The surface the binder covers on acyl-coenzyme A thioesterase THEM4, here the Actinomycetes protein or one domain of it, is a mixed one. Greasy isoleucines and tryptophans on its strands sit beside a cluster of aspartates, and a short helical stretch and nearby loops add a histidine, a glutamate and a glutamine. A binder here has to satisfy oily and acidic neighbours at once. Every structure and every outcome below is a model's prediction; nothing has been measured in a laboratory.

The target chain reads: MTQDDADLLAWIGSDSIGRPMSDGGVTLCGACRPSRECRLGVGREWLADDDVAHFEVTCPRDQEGGPNVAHGGWTAATMDEMLGHVPLLHEQMTVTATLTVNFKKPVPVERPLVARAWIDKIDGSKWFISGELLLLPSRSVLATATGIWIARDPSHFARHEKWLAEQGTGEG

The starting binder, a minibinder of 84 residues, reads: MSREEDKGKKLIYYIRETNEKGDYVVLKVLKDEKDNYTFVLIKSVGGEFKEERYDYKGVTEEEYEELLEKFEKIFEEYFEEISQ

The two are predicted to dock like this:
């Protein structure tokens, strides 16, 4: 385990750890921890010197919607994942507040894709982030996304659990 | 490298403006736990990337606000320059 992996573990708690990160990568969500493989097909990721994050991604076959085309939900979830990795690449945990996805062209399954994501601005706890999903080799834009991520510390999840328990009792 | 210099610092402020030619300016601020701040101005014109870094030690919140206002004005000037 690298020091970067250990730092992420300490920051988000050990029982929520995803797969180990590649160069410049981040912890995957909890569903991917057992397999140590990104369920959405996100592979290598890194920050360039211009603060643009880059992602290699391939839509898995089982995320097919129409024939050989990614389900729109896969595109949205994957854009959320990749754009949400931007703060993590800067060592800041966030949660998604808003996400808008524009579907430009059909996204093929099992074909090499790349994505780019960048910070539009940081205003207090709000990270405004945009990104694009591109088909290789043409780099035709298949989808774009923009949204707001909110900086949180790991106690955020404990507060959620407490709130949830209060909803179940009815009079909490 | 800027990443090595930035170990232990958090990105607390970021703005970016891009003109119609794809040239851009960035102002970002990194802060460590000892109230040491790094202000970074980035200018990219025609694919050529320039970075300016300014370090300040032991900065109070009031001093940070004053520094930020100063750097925001420089950012605006840089963006005007690349947009001419």
């Amino acid at each position: 385990m690298t020091q970067d992996d250990a730092d992420l573990l300490a920051w988000i708690g050990s029982d929520s750890i995803g797969r180990p990160m590649s160069d410049g990568g981040v912890t995957l969500c909890g569903a991917c921890r057992p397999s140590r493989e990104c369920r959405l097909g996100v592979g290598r990721e890194w920050l360039a010197d211009d603060d643009v994050a880059h992602f290699e991604v391939t839509c898995p076959r089982d995320q097919e919607g129409g024939p050989n085309v990614a389900h729109g939900g896969w595109t949205a979830a994957t854009m959320d994942e990749m754009l949400g990795h931007v703060p993590l690449l800067h060592e800041q945990m966030t949660v998604t507040a808003t996400l808008t996805v524009n579907f430009k062209k059909p996204v093929p399954v099992e074909r090499p894709l790349v994505a780019r994501a960048w910070i539009d601005k940081i205003d207090g706890s709000k990270w405004f982030i945009s990104g694009e999903l591109l088909l290789l080799p043409s780099r035709s834009v298949l989808a774009t996304a923009t949204g707001i991520w909110i900086a949180r510390d790991p106690s955020h999840f404990a507060r959620h659990e407490k709130w949830l328990a209060e909803q179940g009792t009815g009079e909490g | 490298m800027s990443r090595e210099e930035d170990k232990g610092k958090k990105l607390i402020y970021y703005i970016r403006e891009t003109n119609e030619k794809g040239d851009y300016v960035v102002l970002k601020v990194l802060k460590d736990e000892k109230d040491n701040y790094t202000f970074v101005l980035i200018k990219s014109v025609g694919g050529e990337f320039k970075e300016e870094r300014y370090d300040y030690k032991g900065v109070t919140e009031e001093e940070y606000e004053e520094l930020l206002e100063k750097f925001e004005k420089i950012f605006e000037e840089y963006f005007e320059e690349i947009s001419q």

In the starting model, the binder's first strand does much of the work. Its L11 packs against target residues H90, I122 and W127. Its Y14 packs on D51, I119 and I122, hydrogen-bonds to D51, and pairs backbone to backbone with I122. Its R16 reaches the backbone of D50. On the second strand, binder K28 forms a salt bridge with target D51, and on the fourth, binder F49 rests on D49 and D50.

The first variant combines K7E, K10E and L11P. It is predicted to be strongly harmful, and the starting design remains the best design so far. K7, in a loop, has no steady partner, and K10 only grazes target Q92, but L11 is a real anchor on H90, I122 and W127. With the mutations, the model no longer places the binder reliably, so there are no new contacts to read. Proline fits poorly inside a strand, which may be part of the trouble, though the three mutations are not separated.

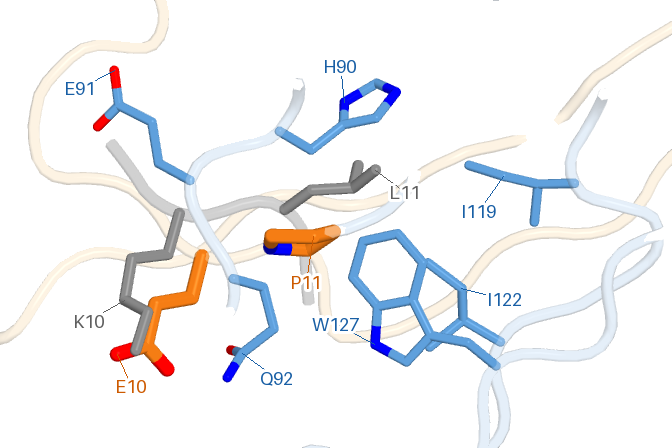
Close-up of L11P and K10E, with the old side chains in gray, the new ones in orange and target residues H90, E91, Q92, I119, I122 and W127 in blue. In every panel, a dashed line is a polar contact in that particular model; a bond that most other predictions lack is treated as absent in the text.

Next come I12L, R16K and K28R, all on the two strands nearest the target. Together they are predicted to be harmful, so the variant is dropped. L12 touches I122 as lightly as I12 does, and R28 keeps the salt bridge to D51. The clear change is at position 16: R16 hydrogen-bonds to the backbone of D50, while K16 only brushes D50 and D120. Losing that hydrogen bond probably costs something, even though the positive charge stays.

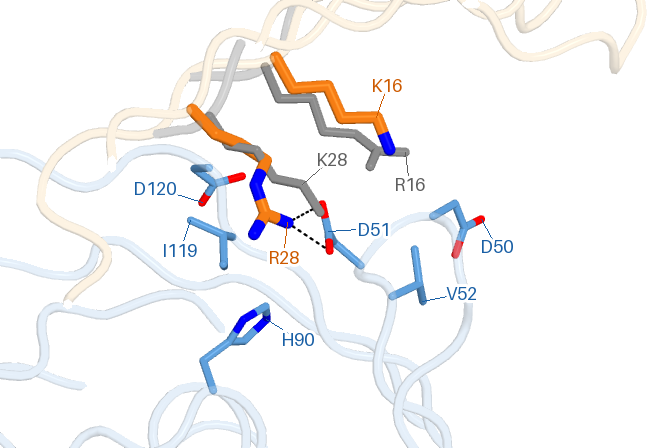
Close-up of R16K and K28R, with target residues D50, D51, V52, H90, I119 and D120.

The variant with Y14S, I15Q and F49I is predicted to be harmless: it ranks about level with the best design so far, which stays in place. S14 keeps the backbone pairing with I122 but gives up the contacts with D51 and I119. Q15 still lies lightly against D120 and K121, and I49 packs on D50 alone. Elsewhere, binder R16 now packs on W118 and binder Y24 engages D50, gains that may offset the smaller side chain at position 14.

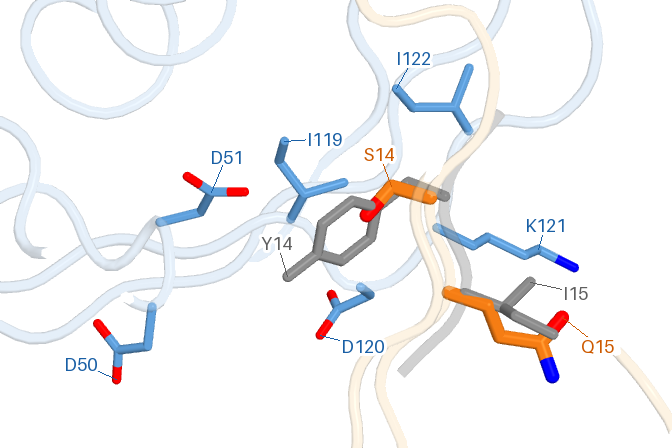
Close-up of Y14S and I15Q, with target residues D50, D51, I119, D120, K121 and I122.

Y14F and I42K are tried as a pair, and the pair is also predicted to be harmless. The starting design is still the one carried forward. F14 loses the hydrogen bond to D51 but keeps all the packing and the backbone pairing of Y14. I42 only skims D51, whereas K42 forms a salt bridge with it and hydrogen-bonds to the backbone of D49. F49 loses its packing on D50. The new positive charge suits the aspartates, so the level result may reflect gains and losses that cancel.

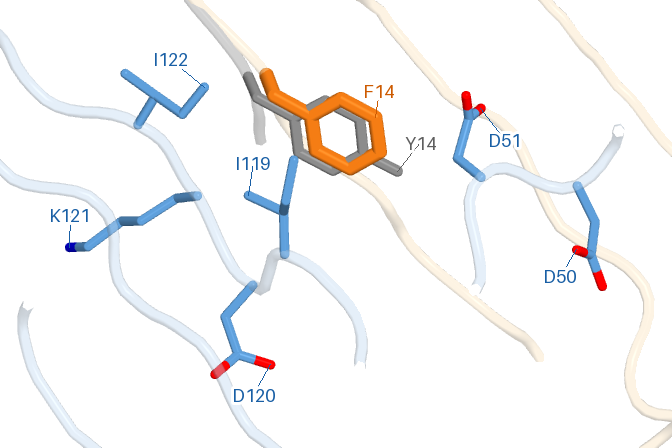
Close-up of Y14F, with target residues D50, D51, I119, D120, K121 and I122.

K10R, Y13G and Y14L make up the next variant, which is predicted to be strongly harmful and goes no further. R10 actually gains a hydrogen bond to Q92, and G13 touches I122 as faintly as Y13 does. L14 still packs on I119 and I122 and keeps its backbone pairing, but loses D51 altogether. Glycine's flexibility may weaken the strand at position 13; the contacts alone do not explain so large a drop.

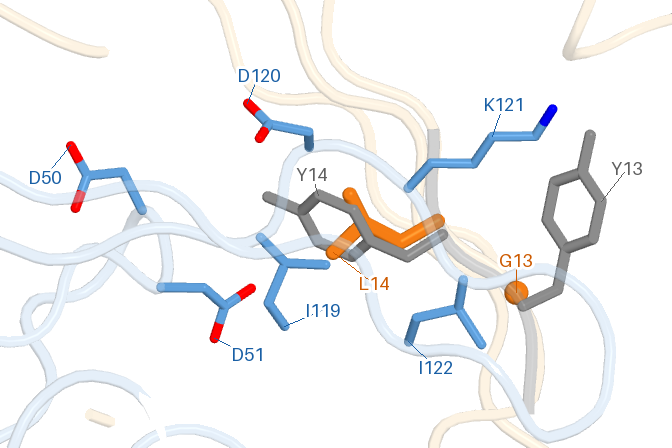
Close-up of Y14L and Y13G, with target residues D50, D51, I119, D120, K121 and I122.

The following variant carries S2I, E17K and K34N. This one is predicted to be helpful and becomes the best design so far. S2, in the loop near the start of the binder, has no steady contact, while I2 packs on target H90 and E91. Positions 17 and 34 touch nothing on the target before or after. The larger, oilier side chain at position 2 is a likely contributor, but the other two mutations cannot be ruled out.

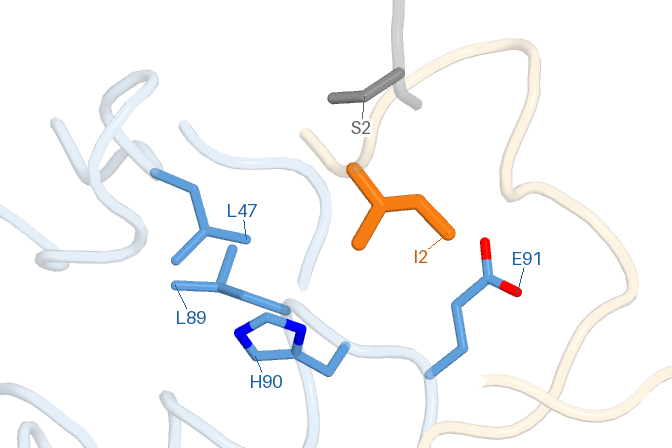
Close-up of S2I, with the old binder laid onto the new pose and target residues L47, L89, H90 and E91.

Onto that design go M1Y, R16H and Y24D. The result is predicted to be harmful, and the three mutations are set aside. Y1 gains a backbone pairing with target L47, where M1 merely touches it. R16 by now hydrogen-bonds to the backbone of D50, packs on W118 and pairs with D120 through its backbone; H16 keeps only some packing on D120. D24 loses the light touch that Y24 has on D50. The shorter histidine's failure to replace arginine's contacts is a plausible cause.

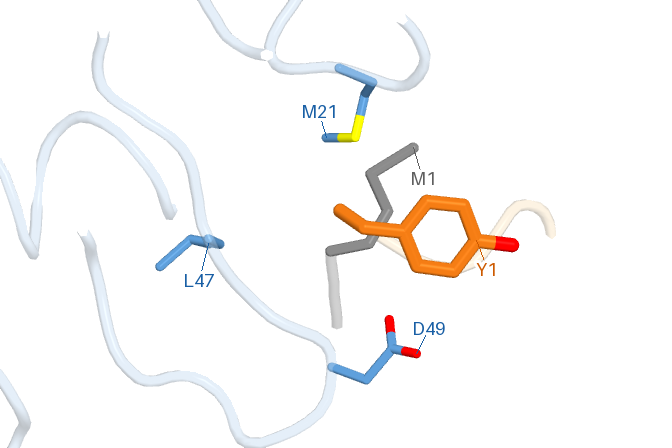
Close-up of M1Y, with target residues M21, L47 and D49.

I2S, Y13H and F49E come next, the first of them restoring the original serine. The variant is predicted to be harmful, and the best design so far is unchanged. S2 gives up the packing on H90 and E91. H13 grazes I122 just as Y13 does. F49 packs on D49 and D50, but E49 has no steady contact, perhaps because a negative side chain is unwelcome beside two aspartates.

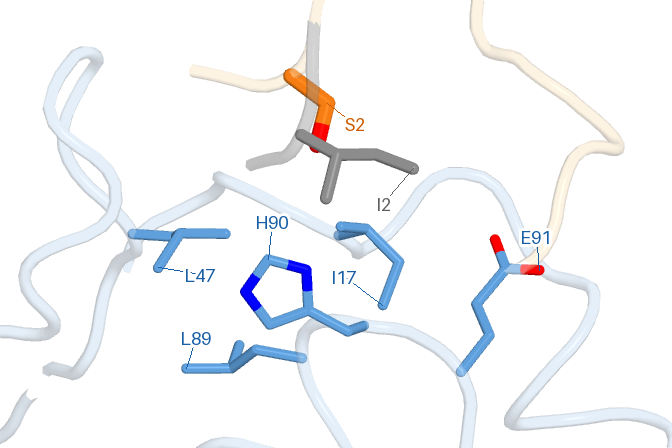
Close-up of I2S, with target residues I17, L47, L89, H90 and E91.

Position 2 changes again with I2E, joined by I15E and F49L, and again the variant is predicted to be harmful. It is not kept. E2 loses the contacts with H90 and E91, E15 keeps a faint touch on D120 but not on K121, and L49 no longer reaches D49 or D50. Two added negative charges near an acidic surface are a reasonable suspect, though F49L is mixed in with them.

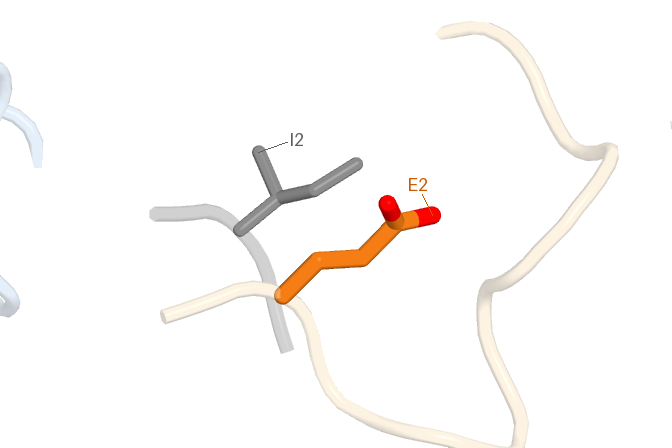
Close-up of I2E, with the old binder laid onto the new pose and no target residue close enough to be drawn.

In the variant with Y14Q, I15V and F49L, the outcome is once more predicted to be harmful, and the best design so far holds. Q14 hydrogen-bonds to the backbone of I119 and keeps its pairing with I122, but loses D51 and K121. V15 behaves like I15, with light touches on D120 and K121. L49 packs on D50 only, and K10 gains a hydrogen bond to Q92. These mixed changes do not settle which mutation does the damage.

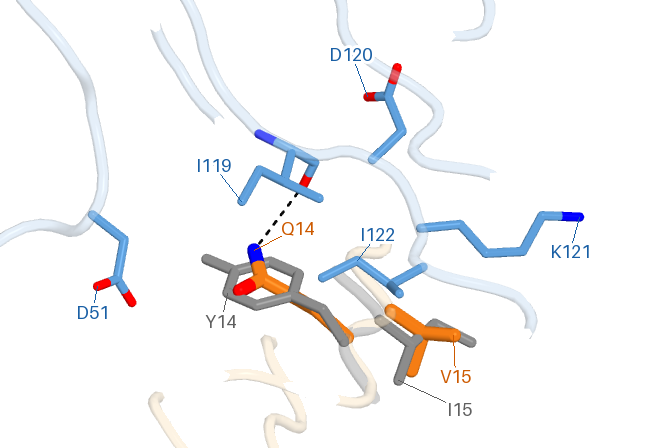
Close-up of Y14Q and I15V, with target residues D51, I119, D120, K121 and I122.

M1G, I42K and F49L are combined next. This variant is predicted to be helpful and is carried forward as the best design so far. G1 pairs with the backbone of L47. K42 again forms a salt bridge with D51 and a hydrogen bond to the backbone of D49, where I42 barely meets D51. L49 packs on D49 but not D50. Elsewhere, the backbone of G8 hydrogen-bonds to E91, and Y24 packs on D50. Positive charge among aspartates probably helps, but the credit is shared.

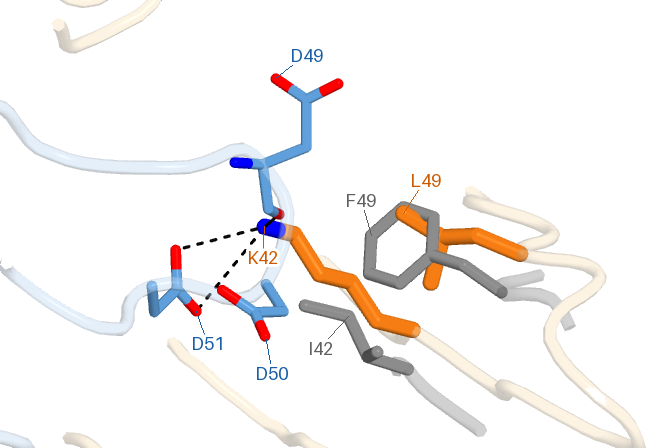
Close-up of F49L and I42K, with target residues D49, D50 and D51.

Two mutations follow, Y14F and Y24S, and they too are predicted to be helpful; this variant is now the best design so far. F14 loses the hydrogen bond to D51 but keeps its packing on D51, I119 and I122 and its backbone pairing. S24 drops the packing of Y24 on D50. Meanwhile R16 gains packing on W118, a hydrogen bond to the backbone of I119 and backbone pairing with D120. Those gains may outweigh the losses.

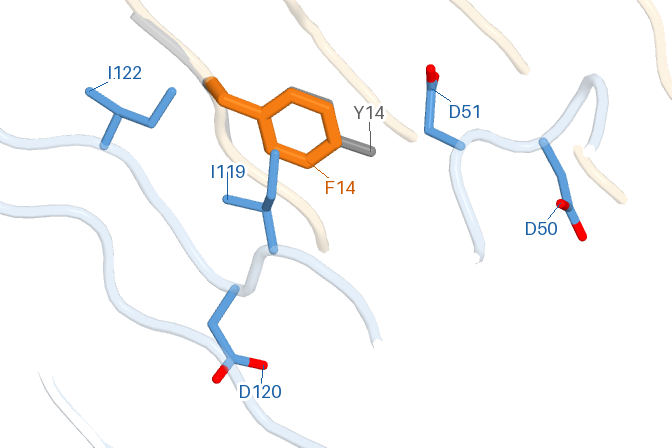
Close-up of Y14F, with target residues D50, D51, I119, D120 and I122.

With I2V, Y13N and L49M, the prediction turns harmful, and the variant is discarded. V2 only brushes L89, where I2 packs on E91. N13 still grazes I122, and M49 packs on D49 and D50 exactly as L49 does. The backbone hydrogen bond from G8 to E91 disappears. Valine's smaller size may explain the weaker contact at position 2, but not necessarily the whole result.

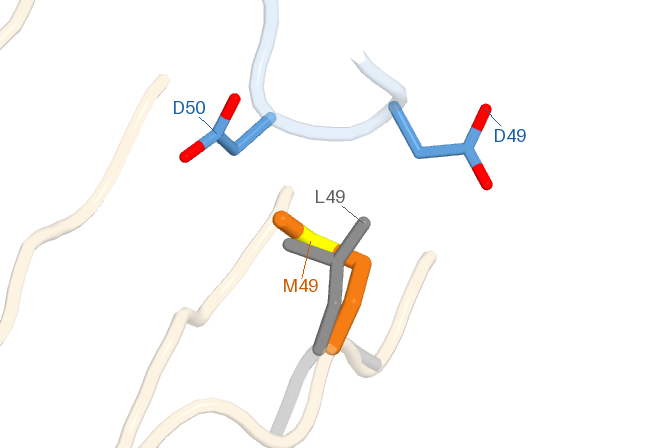
Close-up of L49M, with target residues D49 and D50.

I12Q, F14T and R16M all fall on the first strand, and together they are predicted to be strongly harmful. The best design so far stays. Q12 touches I122 as lightly as I12. T14 keeps I119 and I122 but loses D51. R16 hydrogen-bonds to the backbone of D50, D51 and I119; M16 packs on D51, V52 and W118 and keeps the pairing with D120, but none of those side-chain hydrogen bonds survive. An uncharged, oily side chain cannot replace them, which is a likely part of the loss.

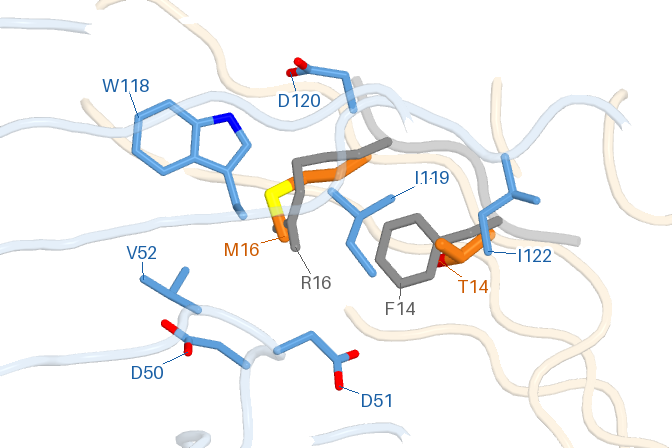
Close-up of R16M and F14T, with target residues D50, D51, V52, W118, I119, D120 and I122.

K7F and I15F bring in two aromatic side chains. The pair is predicted to be harmful and is not adopted. F7 touches E91 no more firmly than K7 does. F15 packs on K121, a fuller contact than I15 makes, though the light touch on D120 goes. More contact does not bring a better outcome here, and the listed contacts do not say why.

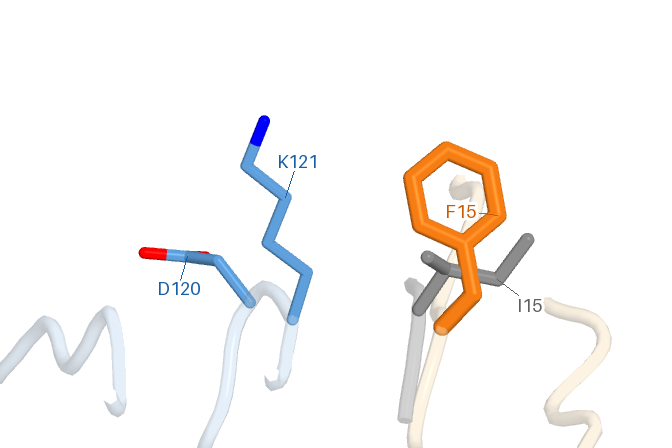
Close-up of I15F, with target residues D120 and K121.

K7Y and G8R alter neighbouring loop positions, with an outcome predicted to be harmful; neither is retained. Y7 grazes E91, as K7 does. G8 offers E91 a backbone hydrogen bond, and R8 has no steady contact at all. The bulk of arginine where glycine has no side chain may prevent the close approach.

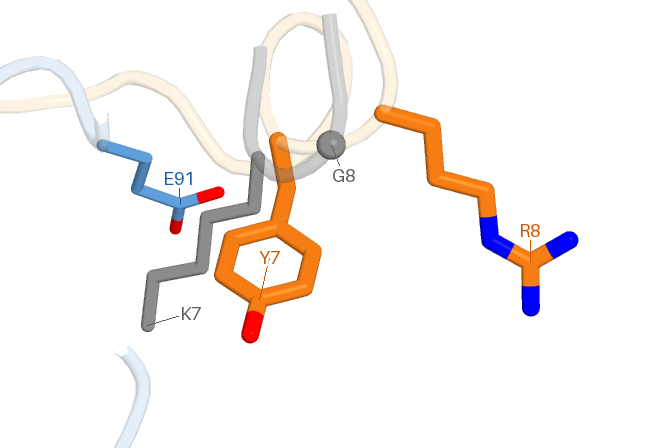
Close-up of K7Y and G8R, with target residue E91.

I15T and K28R give a variant predicted to be strongly harmful, so the best design so far remains. T15 touches D120 but not K121. K28 packs on D51 and forms a salt bridge with it; R28 barely meets it. G1 loses its pairing with L47, and R16 loses W118 and its pairing with D120. Lysine and arginine carry the same charge, so charge alone does not explain the drop.

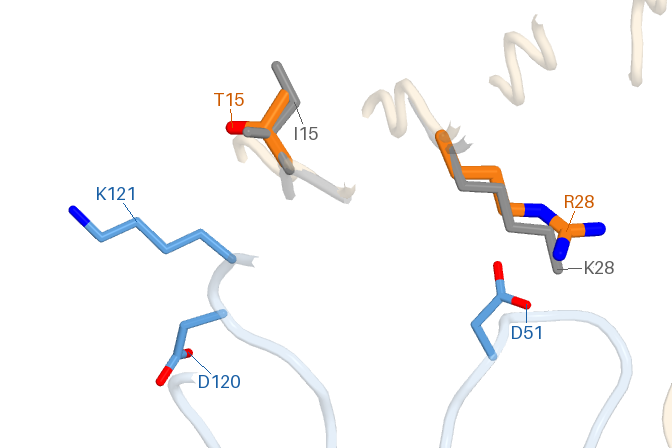
Close-up of K28R and I15T, with target residues D51, D120 and K121.

D6H, I12T and I15T are also predicted to be harmful together, and the variant is left behind. H6 gains packing and a hydrogen bond with H90, where D6 only brushes E91. T12 and T15 keep the faint contacts of the isoleucines. But the whole binder shifts, and the pairing of G1 with L47 and the hydrogen bond from the backbone of G8 to E91 are both lost. The gain at H90 apparently does not repay that.

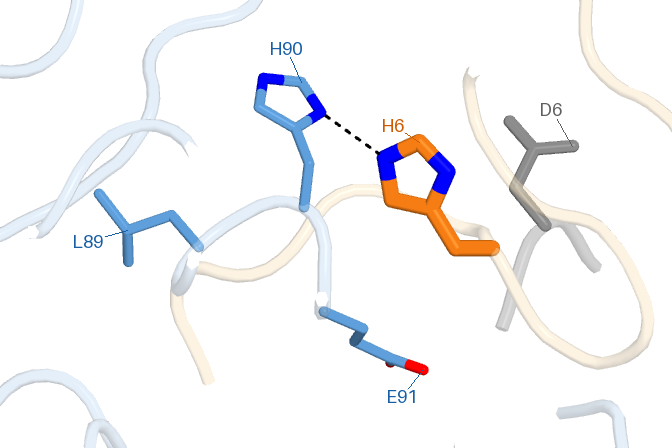
Close-up of D6H, with target residues L89, H90 and E91.

The overall best is therefore the design with M1G, S2I, Y14F, E17K, Y24S, K34N, I42K and F49L. Against the starting design, the full set is predicted to be strongly helpful, and the model places its interface with confidence.

The final binder reads: GIREEDKGKKLIYFIRKTNEKGDSVVLKVLKDENDNYTFVLKKSVGGELKEERYDYKGVTEEEYEELLEKFEKIFEEYFEEISQ

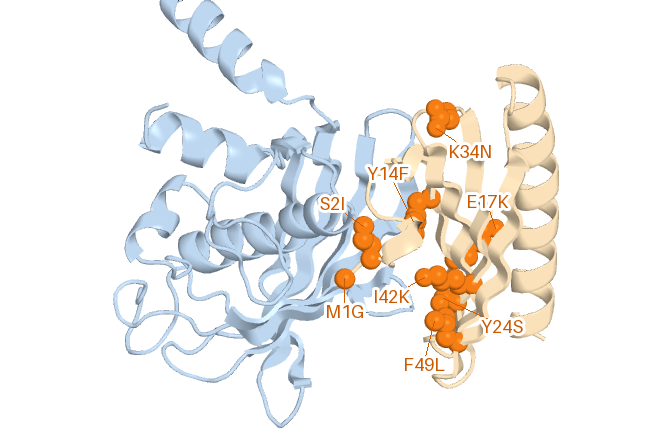
The whole final complex, with the target in pale blue, the binder in pale orange and the side chains that differ from the start as orange spheres.

What this target wants, as far as the predictions go, is a binder whose first strand pairs with it while oily and positive side chains each meet suitable neighbours. L11 fills the pocket of contacts around H90, I122 and W127, and the predictions favor leaving it alone; its one replacement, proline, belongs to a strongly harmful variant. Position 14 favors an aromatic side chain, with phenylalanine doing well without tyrosine's hydrogen bond. Serine is tolerated once, but leucine, glutamine and threonine appear only in harmful combinations.

For the aspartates, the predictions favor long, positive side chains: R16, K28 and K42. Lysine, histidine and methionine at position 16 all lose hydrogen bonds and all sit in harmful variants. Arginine at position 28 also fares badly both times, though always in company. K42 gains the same contacts twice, in one harmless and one helpful variant.

Near E91, isoleucine at position 2 and glycine at position 8 look worth keeping. Position 49 favors a modest oily side chain, but leucine's record depends on its partners, and glutamate there is best avoided. The predictions also advise against adding negative charge facing this acidic surface, and against judging a mutation by its new contacts alone. Since most mutations are tested in groups, these lessons are leads to separate and test, not settled rules.